User: The target is a phosphoribosyltransferase domain-containing protein from Oscillospiraceae: MMHPEWSFLADLFFPPCCPFCGKVIRHGEETCPSCADLQPKLMKKALPLKNGGAPFCYAIYVYQGRVRDAILRMKFADEPSVAPFFGRKLAQQLPTEVQPDVVTAVPMSRLHKRKRGYNQSERIARAAAAELGLPYRTLLYKAKKNRTQHRLSAVERFRNVQGVFAAKPAAKQKRILLIDDIATTGATLAECTRVLLREGAQSVLCAAVALAPEPDR

The starting nanobody is: QVQLVESGGGLVQAGDSLTLSCAASGRTDTLKSFGWFRQHPGKEREFVASINRLTGKTYYADSVKGRFTISRDDVKNMVYLQMNSLKPEDTAVYYCAARLSGRETTDPEKYDYWGQGTQVTVSS

This is the structural model for those sequences.
Amino acid sequence: MMHPEWSFLADLFFPPCCPFCGKVIRHGEETCPSCADLQPKLMKKALPLKNGGAPFCYAIYVYQGRVRDAILRMKFADEPSVAPFFGRKLAQQLPTEVQPDVVTAVPMSRLHKRKRGYNQSERIARAAAAELGLPYRTLLYKAKKNRTQHRLSAVERFRNVQGVFAAKPAAKQKRILLIDDIATTGATLAECTRVLLREGAQSVLCAAVALAPEPDR
Amino acid sequence: QVQLVESGGGLVQAGDSLTLSCAASGRTDTLKSFGWFRQHPGKEREFVASINRLTGKTYYADSVKGRFTISRDDVKNMVYLQMNSLKPEDTAVYYCAARLSGRETTDPEKYDYWGQGTQVTVSS
Repeated sequence: MMHPEWSFLADLFFPPCCPFCGKVIRHGEETCPSCADLQPKLMKKALPLKNGGAPFCYAIYVYQGRVRDAILRMKFADEPSVAPFFGRKLAQQLPTEVQPDVVTAVPMSRLHKRKRGYNQSERIARAAAAELGLPYRTLLYKAKKNRTQHRLSAVERFRNVQGVFAAKPAAKQKRILLIDDIATTGATLAECTRVLLREGAQSVLCAAVALAPEPDR
Repeated sequence: QVQLVESGGGLVQAGDSLTLSCAASGRTDTLKSFGWFRQHPGKEREFVASINRLTGKTYYADSVKGRFTISRDDVKNMVYLQMNSLKPEDTAVYYCAARLSGRETTDPEKYDYWGQGTQVTVSS
């Protein structure tokens, strides 16, 4: 456990870095001066869901420029400050009209998690949960191939991606904030939402750090 | 962009009750928690109570536990501090404060917005 006096000493050995460009920054600052113009702005994107009104995904950045570079470093470099920064900013921008009970993340396969060592959306979601004062729970996972593979040709012929995700019973009767790093078409968020609702979740609110453009729209 | 305005202060006798109100206006939809602080003459501001707007969880300084209650009305953007069994040592300027974070803290430096304060005086 680190006392407040130890935060100064930790900065001498592990200096804080700008999440957008990686420059060393002063203690207490969130970004370097040249990246300070990258302010979050709350946006909504409709999700491709069939029923129950027009569910939305909130987001706070457009996936371009230095935002894109920061997300890529978060995914492929060991940059420990980027995901917590995005999680805090996302949490701060979310309106309070929707009051979730629990925060969860879009899952990563066990293979990818072993190769990279972490799920970026989970790190963002954990930081957002802490900033909101809400619990984080793992509520989703990807189904194992081994248990469905003995239905070889029948499963392959359906070409149905709806079986990719499964929800845990802990989702029942919860108001869930579901977080991902990037939303494009929203298909993954929509499928995770469907699975959570099927498991008995009371409601699902989706959020992502960034929206990527849809080329054909 | 957020304004906080306290009201309800005044002069009361020891043992009396008093309710402070704080009206929030402006871009209030992003505020995640509210707090009350107080400042005794010649001293630094000290934490009194806070409430997480999302969960309703409340936190109190030891000196006011059992006597003070923080609450809110999200429709009216109001925060309240019900003060019962008031003592002369409760005499202070009381400040409403708000955060973009729901994380619990007693540190005034962590609060993003502040009101101007309202005087509470408890005579013996």

Where do they meet?

Advisor: At two target stretches, K89 to P100 and A130 to L134, each running from a helix into a loop. The nanobody's CDR1 mainly meets the first, while CDR2 and CDR3 reach both. Numbering is sequential along each chain, not by an antibody scheme. All structures and binding effects here are inferred by computation rather than measured.

User: Tighter or looser binding after the nanobody mutations D29S and T30Q?

Advisor: Tighter, by prediction. S29 keeps the backbone hydrogen bonds that D29 makes to target T96. Where T30 only grazes target Q92 to L94, Q30 lies against Q93 and hydrogen-bonds to its side chain and backbone. The longer amide side chain plausibly explains the gain, though neither mutation is tested alone. Both carry forward.

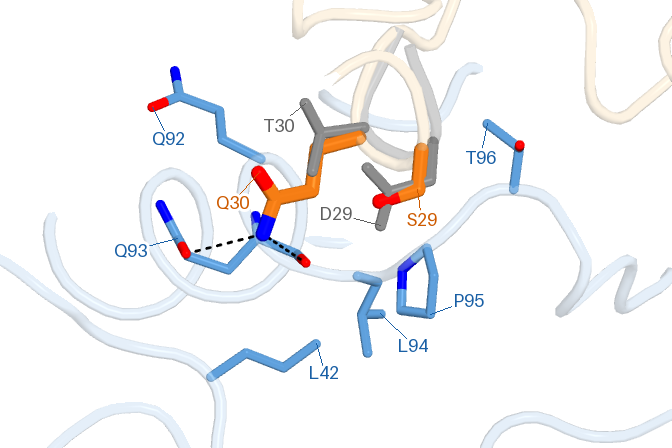
D29S and T30Q near target Q93 and T96, with old side chains gray, new ones orange and target residues blue. Each close-up shows one of several predicted models, with close polar atoms joined by dashes; the text counts only contacts that most of the models share.

User: True or false: L54R with T55V would cost some binding.

Advisor: True, the predicted loss is large, and no reliable binding mode emerges. L54 rests against target T96 and L132, while T55 skims target G133 and L134. Arginine may be putting a charge where a nonpolar group fits.

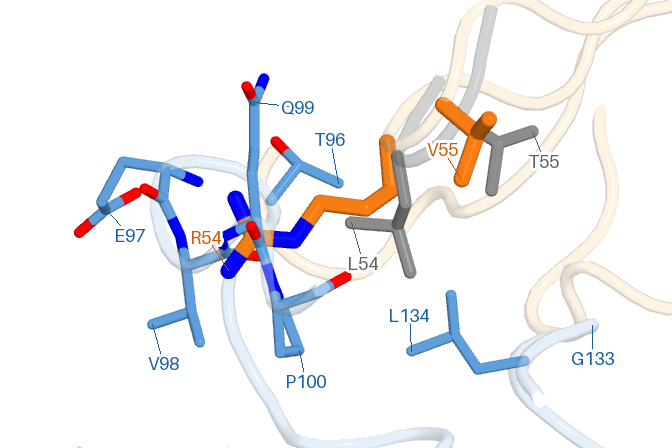
L54R and T55V, overlaid on the earlier pose, near target T96, Q99 and L134.

User: What is the expected affinity change for S29V with N52S?

Advisor: A large decrease, with the pose uncertain. N52 hydrogen-bonds to the backbone of target L132, which the shorter serine may not reach. Branched valine could also disturb the backbone bonds from position 29 to target T96.

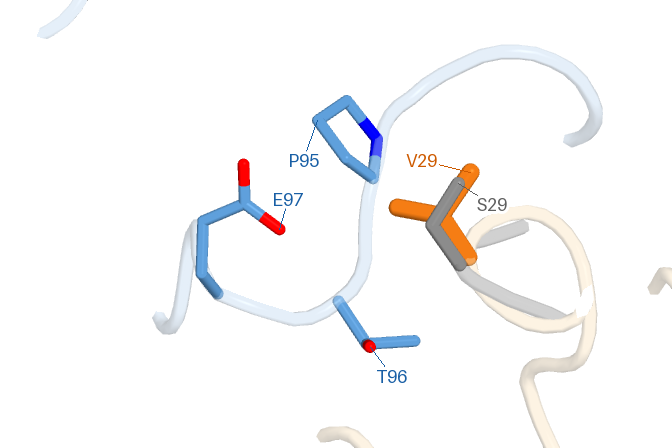
S29V, overlaid on the earlier pose, beside target P95, T96 and E97.

User: Tighter or looser after L31S, L100W and G102N?

Advisor: Much looser in the prediction, with no dependable placement. Beforehand, L31 brushes target T96, L100 leans on target Q92, and G102 bonds backbone to backbone with target E131. Larger residues at 100 and 102 may crowd CDR3.

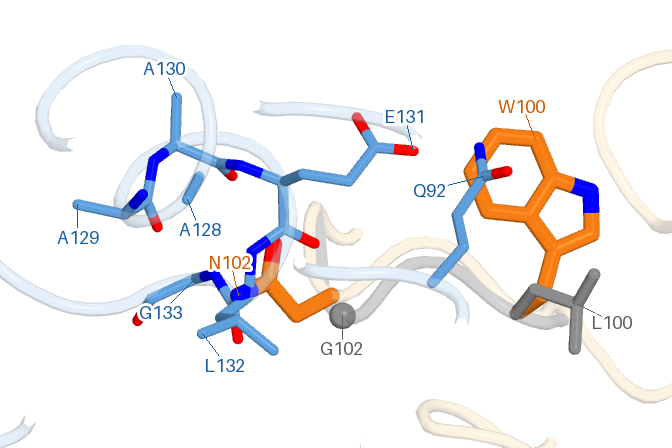
L100W and G102N, overlaid on the earlier pose, near target Q92, E131 and L132.

User: True or false: L31I with L54Y would weaken binding.

Advisor: True, predicted binding falls sharply and the pose is unresolved. L31I is a mild change at a marginal contact with target T96, so I suspect the tyrosine, whose ring may not fit leucine's place against target T96 and L132.

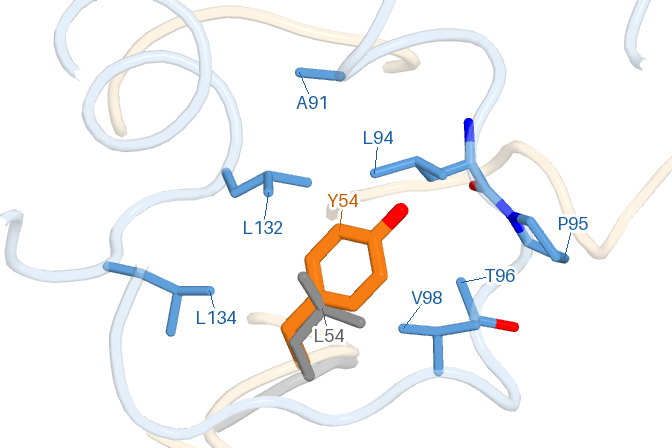
L54Y, overlaid on the earlier pose, among target T96, L132 and L134.

User: What affinity change is expected from S29L and Q30G?

Advisor: A steep decrease, without a trustworthy complex. Glycine removes the side chain that bonds to target Q93 and may loosen the loop that holds position 29 against target T96. Leucine's bulk could contribute too.

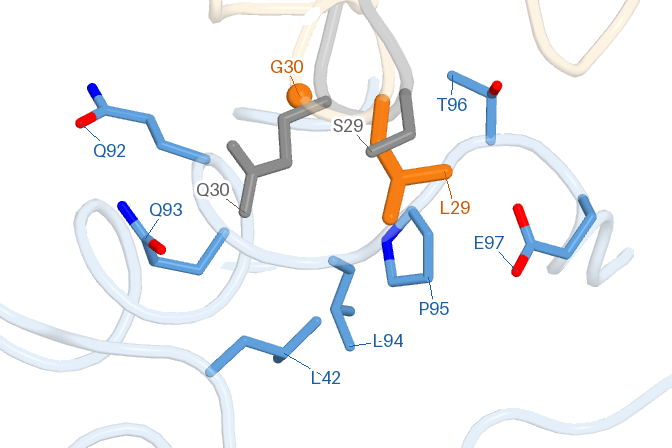
S29L and Q30G, overlaid on the earlier pose, near target Q93 and T96.

User: Tighter or looser with K32G, G102Q and R103Y?

Advisor: Far looser, as modelled, and no pose is convincing. K32 donates hydrogen bonds to the backbone of target A91, Q92 and L94, where a helix end suits a positive charge. Glycine cannot do that. G102 and R103 both bond to target E131, R103 also through a salt bridge, so the blame cannot be assigned.

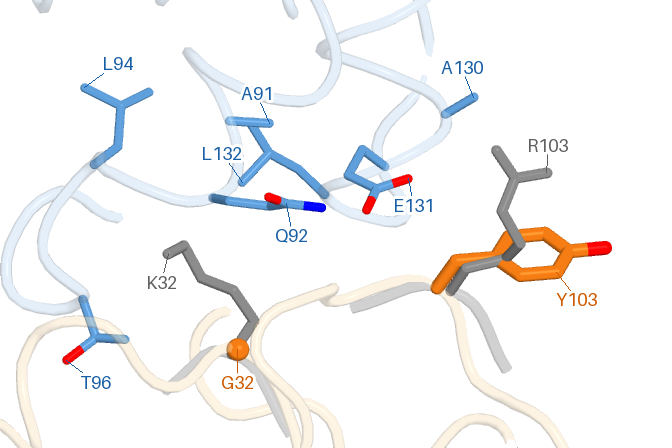
K32G and R103Y, overlaid on the earlier pose, near target A91, Q92 and E131.

User: True or false: L100F, G102A and R103T would cost binding.

Advisor: False; predicted binding is about the same, and the best design so far stays. F100 takes over leucine's contact with target Q92. A102 keeps the backbone bond to target E131 and adds contact with L132. T103 touches target E131 but loses arginine's salt bridge, backbone bond and contact with A130. Either those matter little or the other changes compensate.

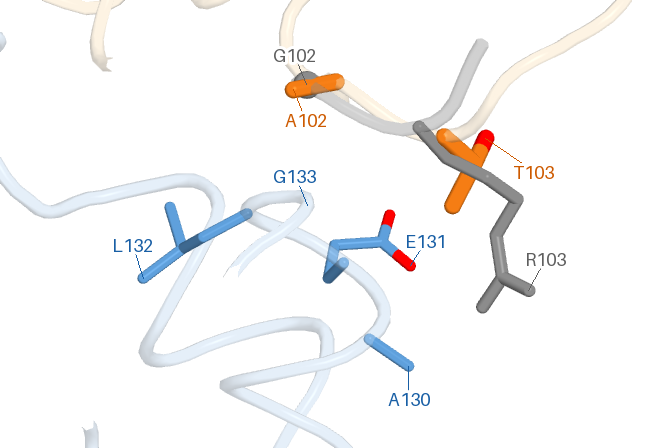
G102A and R103T beside target A130, E131 and L132.

User: What is the expected affinity change for L100D with G102V?

Advisor: A large decrease, leaving the placement in doubt. Aspartate puts a short, charged group where leucine meets target Q92, and valine may be too bulky for the close backbone approach of position 102 to target E131.

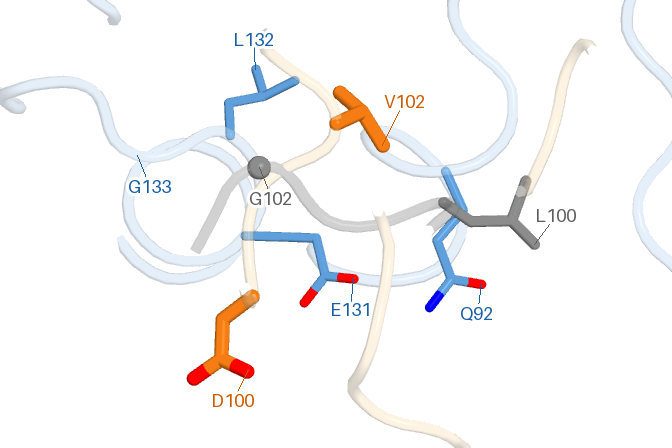
L100D and G102V near target Q92, E131 and L132.

User: Tighter or looser after S29T and K32D?

Advisor: Much looser is the prediction, with no settled pose. Aspartate cannot donate lysine's hydrogen bonds and probably repels the carbonyls of target A91, Q92 and L94. Threonine also adds a branch at position 29, beside target T96, which may matter.

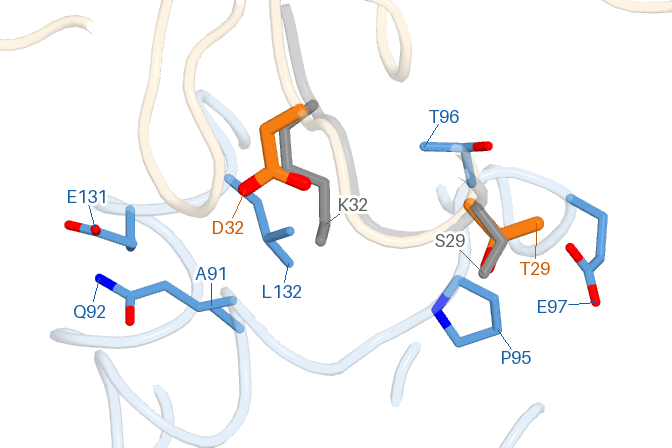
K32D and S29T, overlaid on the earlier pose, near target A91, Q92 and T96.

User: True or false: Q30Y with L54Y would lose some binding.

Advisor: True, a heavy loss is predicted, and the geometry is unreliable. Q30Y removes the amide that bonds to target Q93, and L54Y again replaces the leucine against target T96 and L132. Both designs containing Y54 fare badly, though neither isolates it.

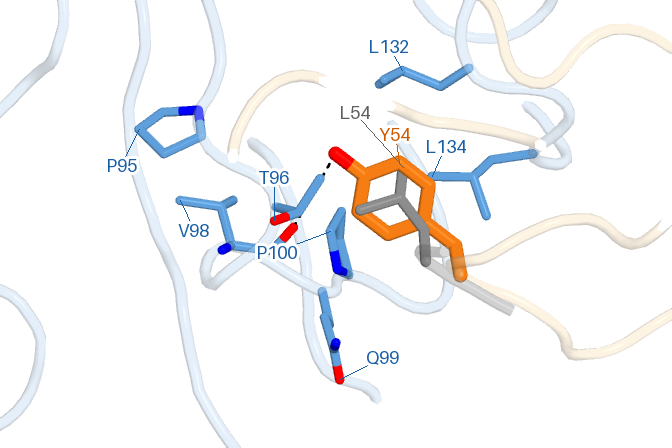
L54Y near target T96, Q99 and L132.

User: What affinity change is expected for L54I with R103A?

Advisor: An increase, and both mutations join the best design so far. I54 keeps contact with target L132 and trades T96 for Q99 and L134, suggesting that its shape suits this partly hydrophobic patch. A103 gives up the contact with target A130 and the salt bridge to E131 but keeps the backbone bond, so the charge appears dispensable.

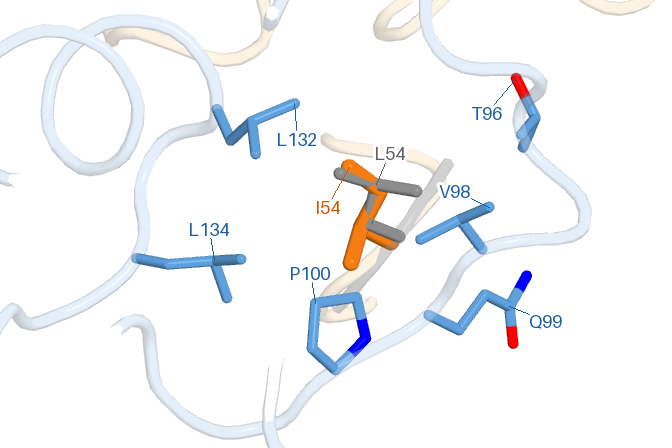
L54I among target Q99, L132 and L134.

User: Tighter or looser after S29D, L31T and L100R?

Advisor: Neither, really, by prediction, so they are not kept. D29 and T31 each add backbone hydrogen bonding to target T96, which the nanobody's K32 now also touches. R100 rests on target Q92 as leucine does. The added contacts bring no evident benefit.

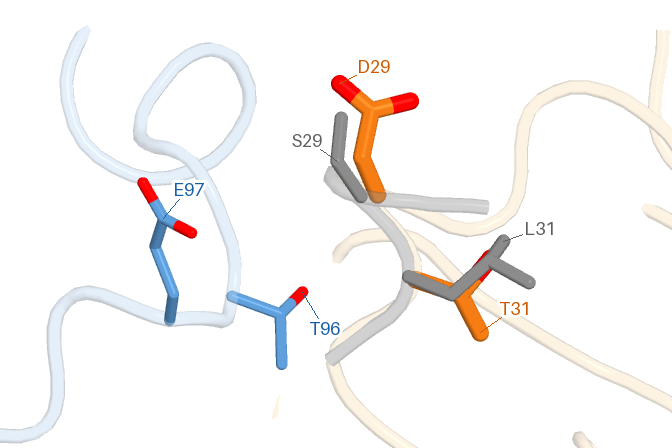
S29D and L31T beside target T96 and E97.

User: True or false: T28I, I54P and L100K would cost binding.

Advisor: True, modelled binding drops greatly, with no credible pose. T28 has no consistent target contact, and lysine could plausibly lie along target Q92 as leucine does. Proline is my suspect, since it may distort CDR2 where I54 meets target Q99, L132 and L134.

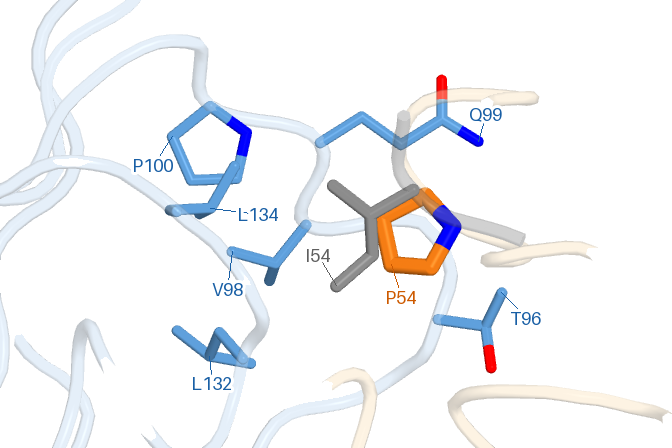
I54P near target Q99, L132 and L134.

User: What is the expected affinity change for just S29D and L100R?

Advisor: None to speak of, so the best design so far stands. D29 again adds backbone bonding to target T96, and R100 preserves leucine's contact with target Q92.

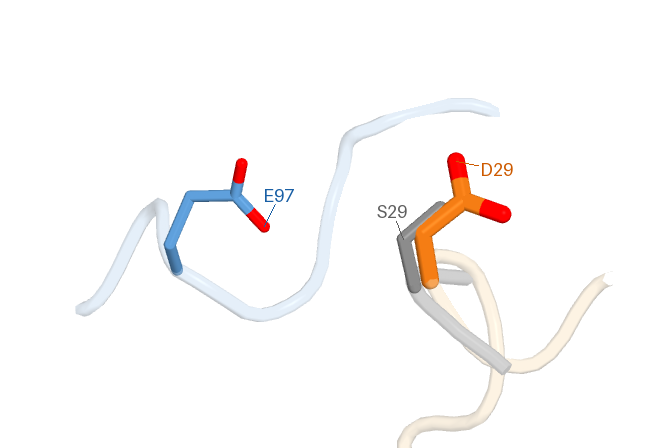
S29D beside target E97.

User: Tighter or looser with S29D, L100R and D112E?

Advisor: Tighter, as computed, and all three are kept. D29 adds the same bonding to target T96, while R100 touches target Q92 and sits near target K89, a like charge. Since S29D with L100R is neutral, D112E appears to make the difference in this combination. Yet neither D112 nor E112 holds a steady target contact, so the contacts do not explain the gain.

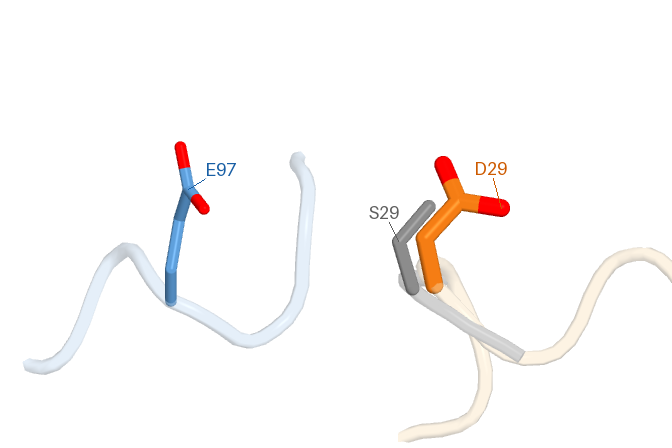
S29D next to target E97.

User: Which design is best overall?

Advisor: That one, with T30Q, L54I, L100R, R103A and D112E, and position 29 back at aspartate. It is predicted to bind far better than the start, with a confidently modelled interface: QVQLVESGGGLVQAGDSLTLSCAASGRTDQLKSFGWFRQHPGKEREFVASINRITGKTYYADSVKGRFTISRDDVKNMVYLQMNSLKPEDTAVYYCAARRSGAETTDPEKYEYWGQGTQVTVSS

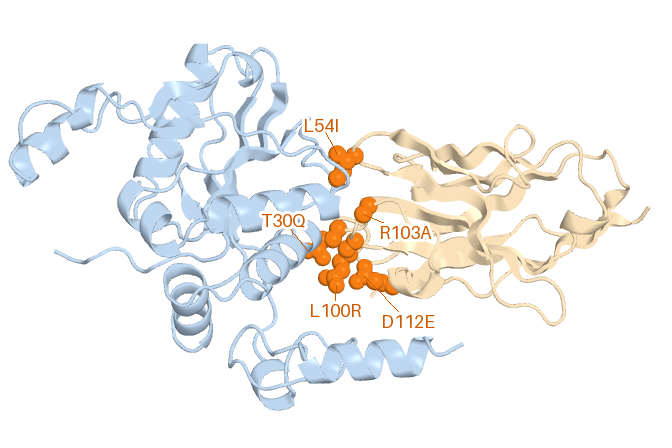
The final complex, with the target pale blue, the nanobody pale orange and side chains that differ from the start as orange spheres.

User: What does this target want from a binder?

Advisor: The predictions favor hydrogen bonds to its exposed backbone near the helix ends. In CDR1, that means aspartate or serine at 29 by target T96, glutamine at 30 for target Q93, and lysine at 32 for the carbonyls of target A91, Q92 and L94.

In CDR2, they favor asparagine at 52 and an aliphatic residue such as isoleucine at 54, both meeting target L132. In CDR3, S101 and the backbone at 102 and 103 hold target E131, with glycine or alanine at 102 and no need for a salt bridge from 103. Position 100 accepts leucine, phenylalanine or arginine against target Q92, and glutamate is favored at 112 alongside D29 and R100.

They disfavor losing K32, N52 or Q30, branched side chains at 29, arginine, tyrosine or proline at 54, and anything tried beyond alanine's size at 102. Each warning comes from combined mutations, so it remains an inference.